The target is an ApeI dehydratase-like domain-containing protein from Pseudomonadota.

Target sequence: MGRDGQAVLLPEVLGVSPRDDGIELALRIPEDLAYFHGHFDEISVVPGVAQIQWAVGYARSYLGLDWVFSHMEAVKFKELMLPGQGLALRLRYLDGGRKLEFRYFSEQAEYSSGRIYFHGDSV

Starting nanobody, numbered sequentially along the chain: EVQLVESGGGVVQPGGSLRLSCAASGFSLSRSAIYWYRQAAGIERELIASILFDGRILYVDSVKGRFTISRDNSENTMYLQMNSLRAEDTGLYYCAAIHRTRTRIRAYWGQGTLVTVSS

Predicted complex (target, then binder):
């Protein structure tokens, strides 16, 4: 369980950098994320579905994207995301926020990327 | 025309207080997430306080308990109340907003106001 007796389900946010077309978050992967139970035989990794859920949640909180999820394209998982790692999440929005690009990376690795589409008003 | 304009910076002794203001024009802060950043010489700009779209208020540990972010939507102005100031709080302070309409998301930045905490 987490620090307050609840499951730890989110990265720690260490920094936030607004950009012209989005936002970049500096994150740390906590050692005690609930997702680490039984994902791979001998190593704990952050599941792809959690990475996507975090990207959408951060876009809602930090960018105000509140439209309904539609679908995803070009989702790639490259390097494993492991306990204790520091990394960046870049979120880039297009079409007034109906299209969200996410990219998890560090100076050493590209972890994952993709595009997420939402139902919303036309521009 | 869209603008964010900071004011309230100055020179203050350690332990003192300042209130920074950031007036928005050309858009509504009520439909915005709002942020305060600071930048010391030779260091990257760091986020220190925010009010998110969902109403959550976040502070970095180094300012928690000393600084308070707030907004007054009737004045279209955001604030940073800074108490118990320390020498390491010296830097250029920027306000920022992410503004959302039905069709558009835009980030806006102020020009910065200098805070000097001198011993």
């Amino acid at each position: 369980m987490g620090r307050d007796g609840q499951a730890v389900l989110l990265p720690e946010v260490l920094g936030v950098s607004p950009r012209d077309d989005g936002i970049e978050l500096a994150l740390r992967i906590p050692e005690d994320l609930a997702y680490f139970h039984g994902h791979f035989d001998e190593i704990s990794v952050v599941p792809g579905v959690a990475q996507i859920q975090w990207a959408v949640g951060y876009a809602r909180s930090y960018l105000g994207l509140d439209w309904v999820f539609s679908h995803m394209e070009a989702v790639k998982f490259k390097e494993l995301m492991l306990p204790g790692q520091g990394l960046a999440l870049r979120l880039r929005y297009l079409d007034g926020g109906r299209k969200l690009e996410f990219r998890y990376f560090s100076e050493q690795a590209e972890y994952s990327s993709g595009r997420i589409y939402f139902h919303g008003d036309s521009v | 025309e869209v603008q964010l304009v900071e004011s309230g910076g100055g020179v203050v002794q350690p332990g003192g207080s300042l209130r920074l203001s950031c007036a928005a024009s050309g858009f509504s802060l009520s439909r915005s997430a709002i942020y305060w950043y600071r930048q010391a010489a030779g260091i990257e700009r760091e986020l220190i306080a925010s009010i998110l779209f969902d109403g959550r208020i976040l502070y970095v540990d180094s300012v928690k308990g000393r600084f308070t972010i707030s907004r007054d939507n009737s004045e279209n102005t955001m604030y940073l109340q800074m108490n118990s100031l320390r020498a390491e709080d010296t830097g250029l302070y920027y306000c920022a907003a992410i503004h959302r309409t039905r069709t558009r998301i835009r980030a806006y930045w102020g020009q910065g106001t200098l805070v000097t905490v001198s011993s």

Every structure and outcome here is a computed prediction, and none has been measured.

The first round makes the replacement L58P in the binder's CDR2, and predicted binding is greatly improved. Leu58 rests against the target's Tyr62, whereas proline keeps no steady contact. Elsewhere on the binder, Phe53 and Asp54 now pack against target Ser61, and Ile105 trades target Leu65 for Leu63. Proline restricts the backbone, so it may help by settling its neighbours into better positions. This variant becomes the parent, the best design so far and the base for further replacements.

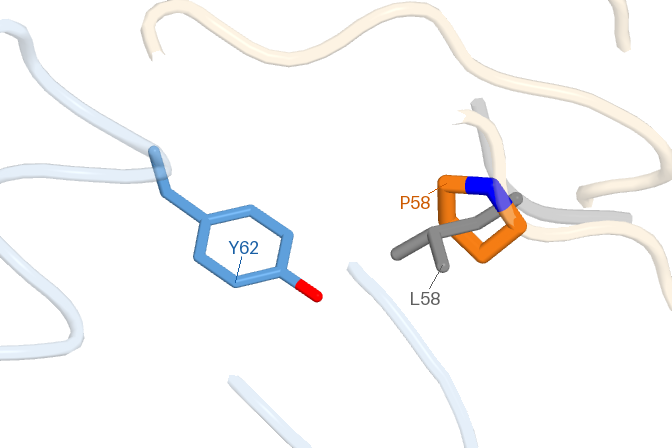
L58P beside target Tyr62, with the old side chain in gray, the new one in orange and the target in blue. Dashes in these pictures mark polar contacts in a single prediction; a bond that most other predictions lack is treated as absent in the text.

Pairing R56I in CDR2 with R100N in CDR3 improves predicted binding. Position 56 gives up its hydrogen bond to target Ser61. Arg100 hydrogen-bonds to the target's Gly64 backbone and Tyr93 and lies against both, while the shorter Asn100 bonds to the backbone of target Leu63. A compact, neutral amide may suit this stretch of backbone, although the gain cannot be assigned to either replacement alone. Both are carried forward.

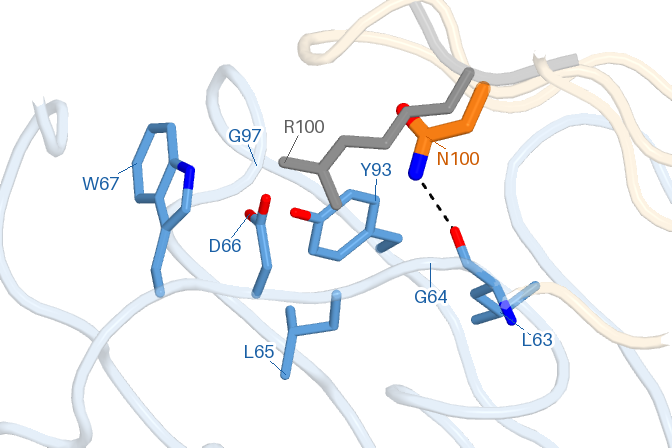
R100N among target residues including Leu63, Gly64 and Tyr93.

With N100R/R106S, both in CDR3, predicted binding is reduced. Arg100 recovers its contacts with target Gly64 and Tyr93 at the expense of the bond to the Leu63 backbone. Position 106 only grazes target Asp20, whether it holds arginine or serine. The contacts thus point to the loss of Asn100 as the likelier cause, without excluding an effect of Ser106. The parent stays.

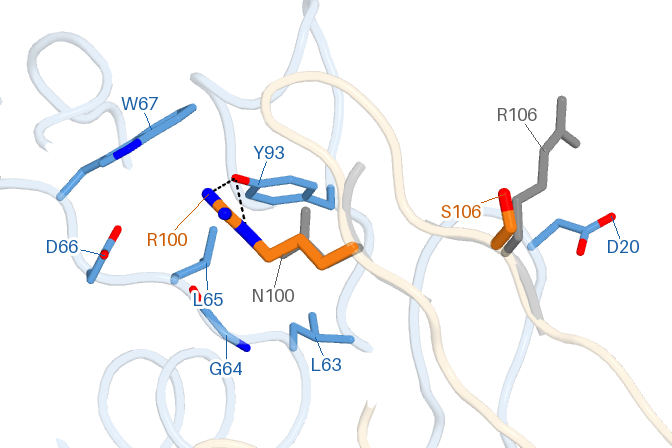
N100R/R106S, shown with target Asp20, Leu63, Gly64 and Tyr93.

N100I on its own greatly reduces predicted binding. Isoleucine leans on target Tyr93, but its hydrocarbon side chain cannot reproduce asparagine's hydrogen bond to the target's Leu63 backbone. Because nothing else is replaced, this round shows that position 100 matters, and it suggests that the polar link is worth more than the added packing. Asn100 is retained.

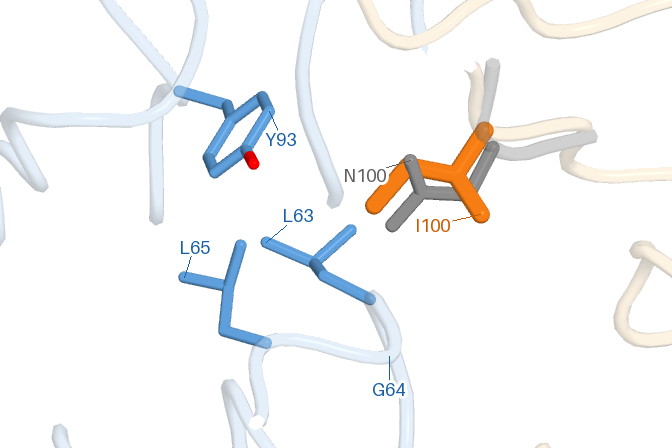
N100I next to target Leu63, Gly64, Leu65 and Tyr93.

R102H, also in CDR3, leaves predicted binding essentially unchanged. Arg102 brushes target residues such as Trp67, Tyr93 and Asp121 without engaging any firmly. His102 makes a hydrogen bond to target Tyr93, but through its backbone, so neither side chain appears to contribute much. The replacement is not kept.

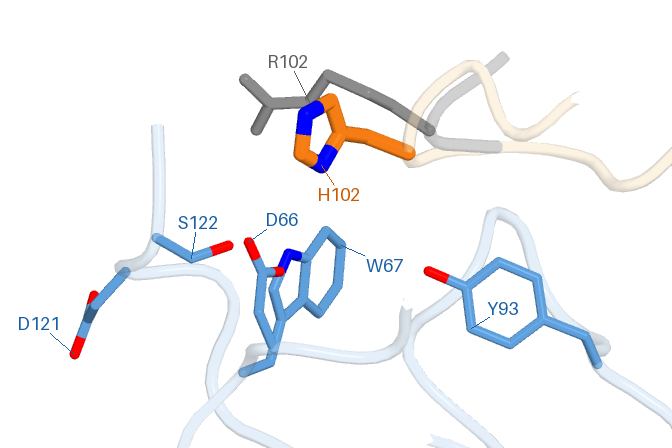
R102H with target Asp66, Trp67, Tyr93, Asp121 and Ser122.

Predicted binding is improved by I98T, near the start of CDR3. Ile98 presses against the target's Pro18, Ile23 and Leu63, while the smaller threonine only skims these residues and Tyr62. Meanwhile, binder Ile105 gains contact with target Gly22. One reading is that less bulk at position 98 lets the rest of the loop sit more snugly, repaying the loss of direct hydrophobic contact. The Thr98 variant is the new parent.

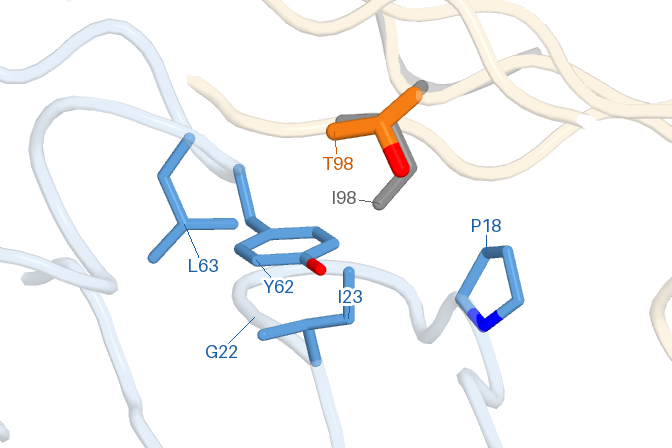
I98T facing target Pro18, Gly22, Ile23, Tyr62 and Leu63.

The CDR3 pair N100V/I105N reduces predicted binding. In this parent, Asn100 hydrogen-bonds to the target backbone at Leu63 and Gly64, and valine keeps only a faint touch on Leu63. Asn105 preserves the backbone pairing with target Asp21 and the contact with Tyr93, but loses isoleucine's packing on Asp21, Gly22 and Leu63. It adds hydrogen bonds to target Asp21 and the Leu63 backbone, and binder Arg104 comes to rest on that same aspartate. These gains apparently fall short of the losses, and neither replacement is adopted.

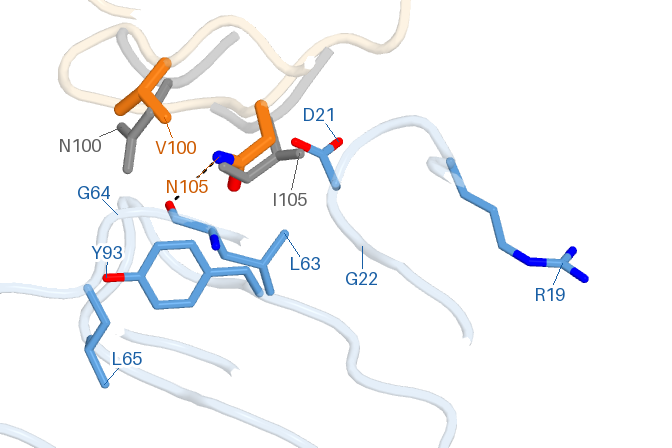
N100V/I105N amid target Asp21, Gly22, Leu63, Gly64 and Tyr93.

In CDR1, Y35E sharply reduces predicted binding. The parent's Tyr35 lies against target Val16 and Pro18, where glutamate finds no lasting contact. Binder Tyr37 picks up packing on Pro18, while Ile105 loses its contact with target Gly22. A carboxylate is probably a poor substitute for an aromatic ring beside this nonpolar patch, since it must shed water with no charged partner in return. Tyr35 stays.

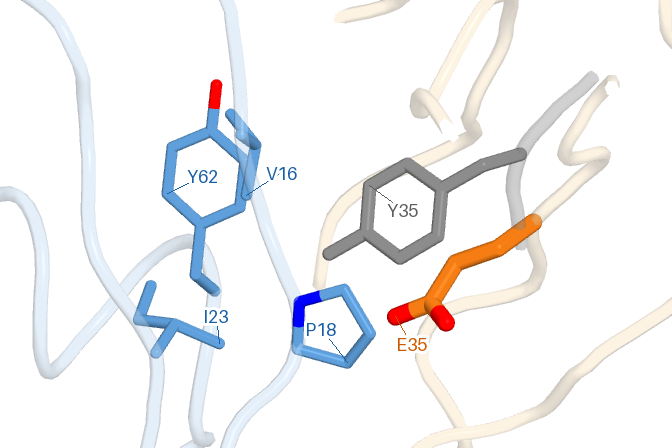
Y35E near target Val16, Pro18, Ile23 and Tyr62.

Y35R/I105A alters CDR1 and CDR3 together, and predicted binding is greatly reduced. The variant cannot be placed reliably on the target, so its contacts are unknown. The replacements remove the ring that covers target Val16 and Pro18, along with most of the side chain that meets target Asp21, Gly22, Leu63 and Tyr93. Either loss could matter, and the parent is kept.

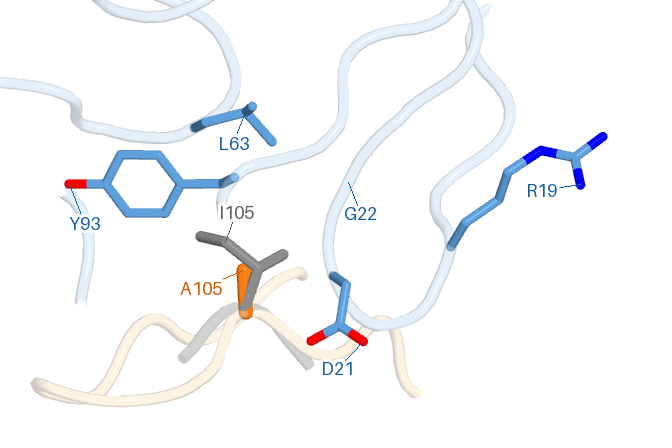
I105A, with the variant laid onto the parent's pose beside target Asp21, Gly22, Leu63 and Tyr93.

After T103E/A107H in CDR3, predicted binding is about the same. Thr103 sits against target Gly96, which glutamate hardly touches. His107 keeps alanine's contact with target Pro18 and hydrogen-bonds to the backbone of Arg19 and Gly22, in place of packing on Arg19 and a backbone bond to Asp20. Binder Tyr35 also loses target Pro18, and binder Ile105 loses its backbone pairing with Asp21 and its packing on Gly22. The new bonds seem merely to offset what is lost, and the pair is set aside.

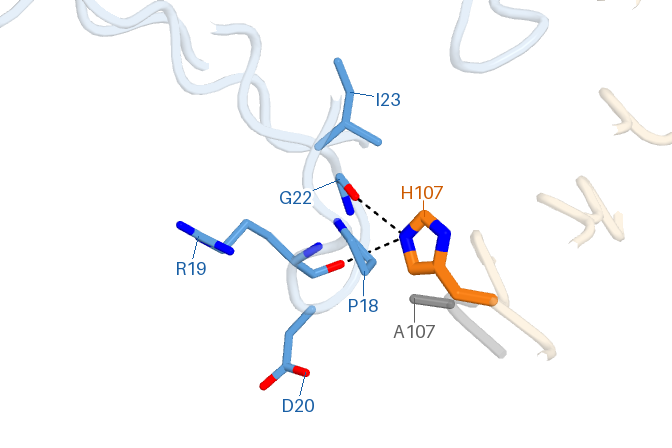
A107H alongside target Pro18, Arg19, Asp20, Gly22 and Ile23.

The CDR2 replacement F53E brings a large reduction in predicted binding. Glutamate retains the backbone-to-backbone hydrogen bond with target Ser61 and still meets Ser61 and Gly64, but the ring's contacts with Tyr62 and Leu63 disappear. Further off, binder Thr98 gains target Pro18, while Tyr35 and Ile105 lose target Val16 and Gly22, respectively. The end of this target helix appears to need a nonpolar cover as well as the backbone bond. Phe53 remains.

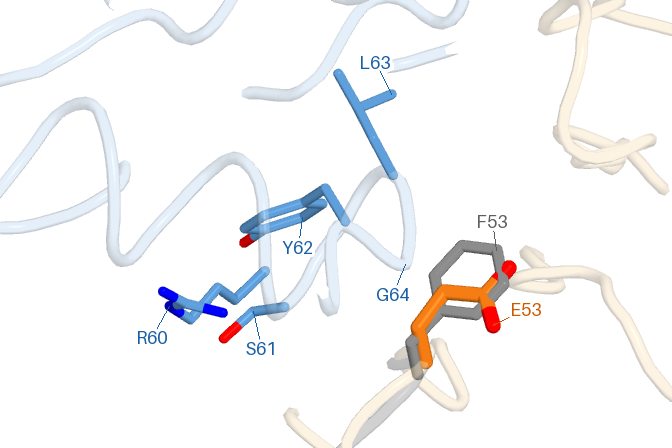
F53E against target Arg60, Ser61, Tyr62, Leu63 and Gly64.

T98L reduces predicted binding. Leucine restores packing on target Pro18, which threonine only skims, but binder Ile105 loses target Gly22. This mirrors the earlier comparison with isoleucine: both larger side chains touch the target more, yet both parent or variant designs carrying them lack the Gly22 contact and fare worse. That supports the idea that bulk here hinders the seating of CDR3, and Thr98 is kept.

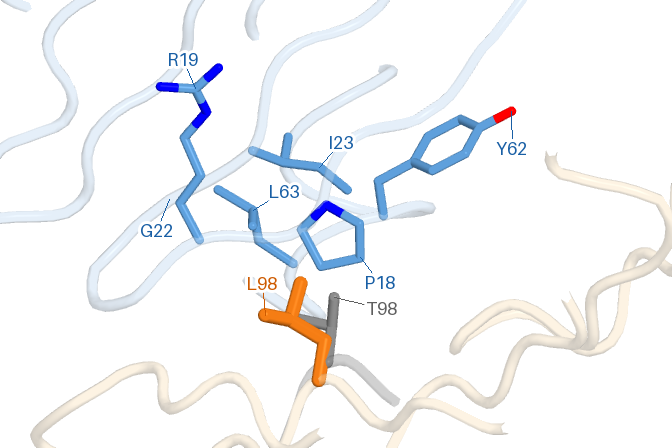
T98L with target Pro18, Gly22, Ile23 and Leu63.

Predicted binding is greatly reduced by I105D. Aspartate still touches target Leu63 and Tyr93 and even hydrogen-bonds to the tyrosine. However, the backbone pairing with target Asp21 and the packing on Asp21 and Gly22 are gone, as is the bond from binder Ala107 to target Asp20. A negative charge is plausibly repelled by this acidic loop and poorly accommodated beside a leucine. The parent keeps Ile105.

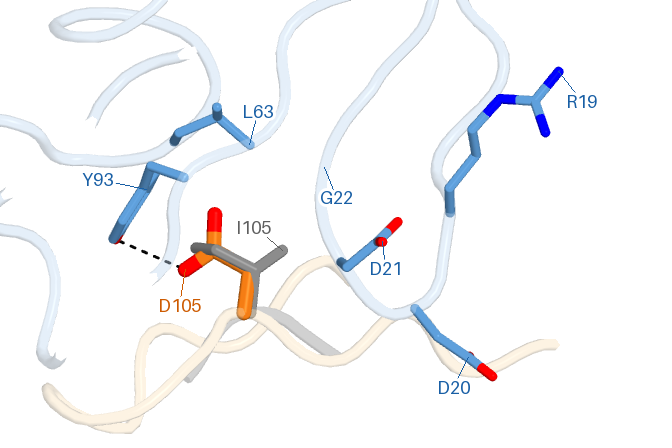
I105D among target Asp20, Asp21, Gly22, Leu63 and Tyr93.

Combining CDR2 and CDR3 replacements as L52N/N100W strongly reduces predicted binding. Asn52 contacts target Ser61 and Tyr62, as leucine does. Trp100 spreads over target Leu65, Trp67 and Tyr93 but forfeits the hydrogen bonds to the Leu63 and Gly64 backbone. New contacts from binder Leu47, Tyr59 and Thr98 to target Gly15, Tyr62 and Pro18, respectively, do not rescue the variant. The result fits a preference for asparagine at 100, though added polarity at 52 may also cost something. Neither replacement goes forward.

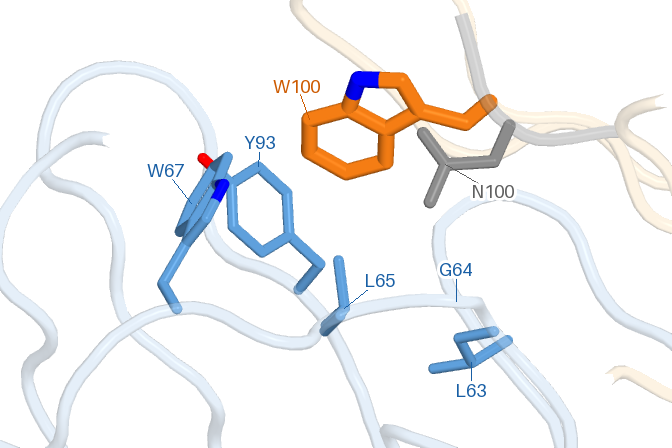
N100W beside target Leu63, Gly64, Leu65, Trp67 and Tyr93.

With A33D/I105W, in CDR1 and CDR3, predicted binding is greatly reduced. No trustworthy arrangement of the complex emerges, so there are no new contacts to explain the result. In the parent, Ala33 lightly touches target Tyr62, and Ile105 fits among target Asp21, Gly22, Leu63 and Tyr93. Tryptophan may overfill that space, or aspartate may bring an unwelcome charge to the interface. The parent stands.

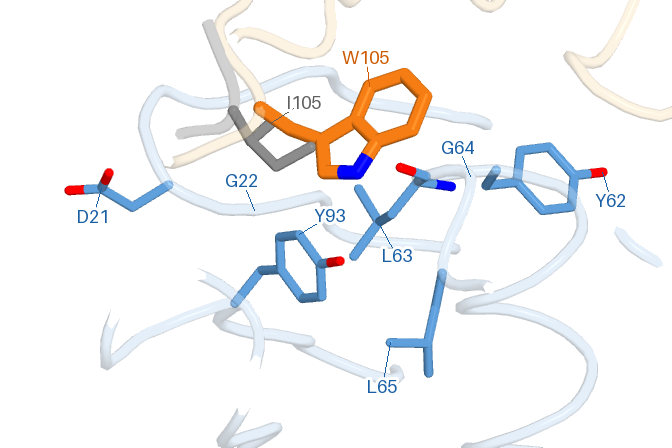
I105W, with the variant overlaid on the parent's pose near target Asp21, Gly22, Leu63 and Tyr93.

The best design overall carries R56I/L58P/I98T/R100N. Its interface is confidently modelled, and its predicted binding is greatly improved over the start.

Final sequence: EVQLVESGGGVVQPGGSLRLSCAASGFSLSRSAIYWYRQAAGIERELIASILFDGIIPYVDSVKGRFTISRDNSENTMYLQMNSLRAEDTGLYYCAATHNTRTRIRAYWGQGTLVTVSS

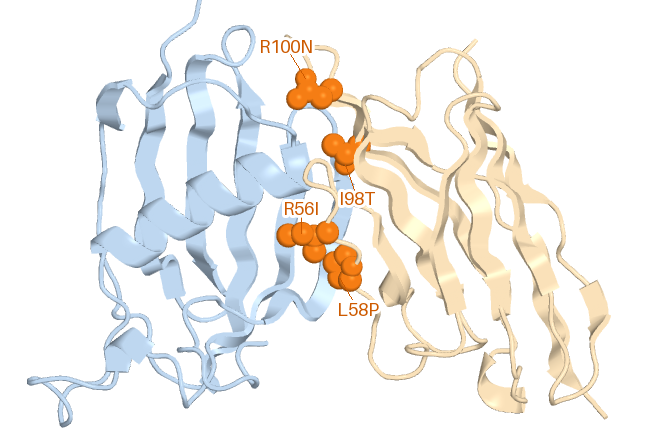
The final complex, with the target in pale blue, the binder in pale orange and side chains that differ from the start as orange spheres.

For this target, the predictions favor a binder that combines nonpolar packing with hydrogen bonds to the target backbone. The target's Val16 and Pro18 are covered by the binder's aromatic Tyr35, with help from framework residues Tyr37, Leu47 and Trp109. Along the target stretch from Ser61 to Gly64, the binder's Phe53 and Leu52 supply hydrophobic surface, Asp54 bonds to Ser61, and the short amide of Asn100 bonds to the backbone. A medium-sized hydrophobic residue, binder Ile105, bridges the target's Asp21 loop, Leu63 and Tyr93. Proline at binder position 58 and a small threonine at 98 are favored despite little direct contact, while the replacements tried at 102, 103 and 107 make little difference.

The predictions disfavor acidic side chains at binder positions 35, 53 and 105, hydrophobic ones in place of Asn100, and extra bulk at 98. A new contact is best judged together with what it costs elsewhere in the interface.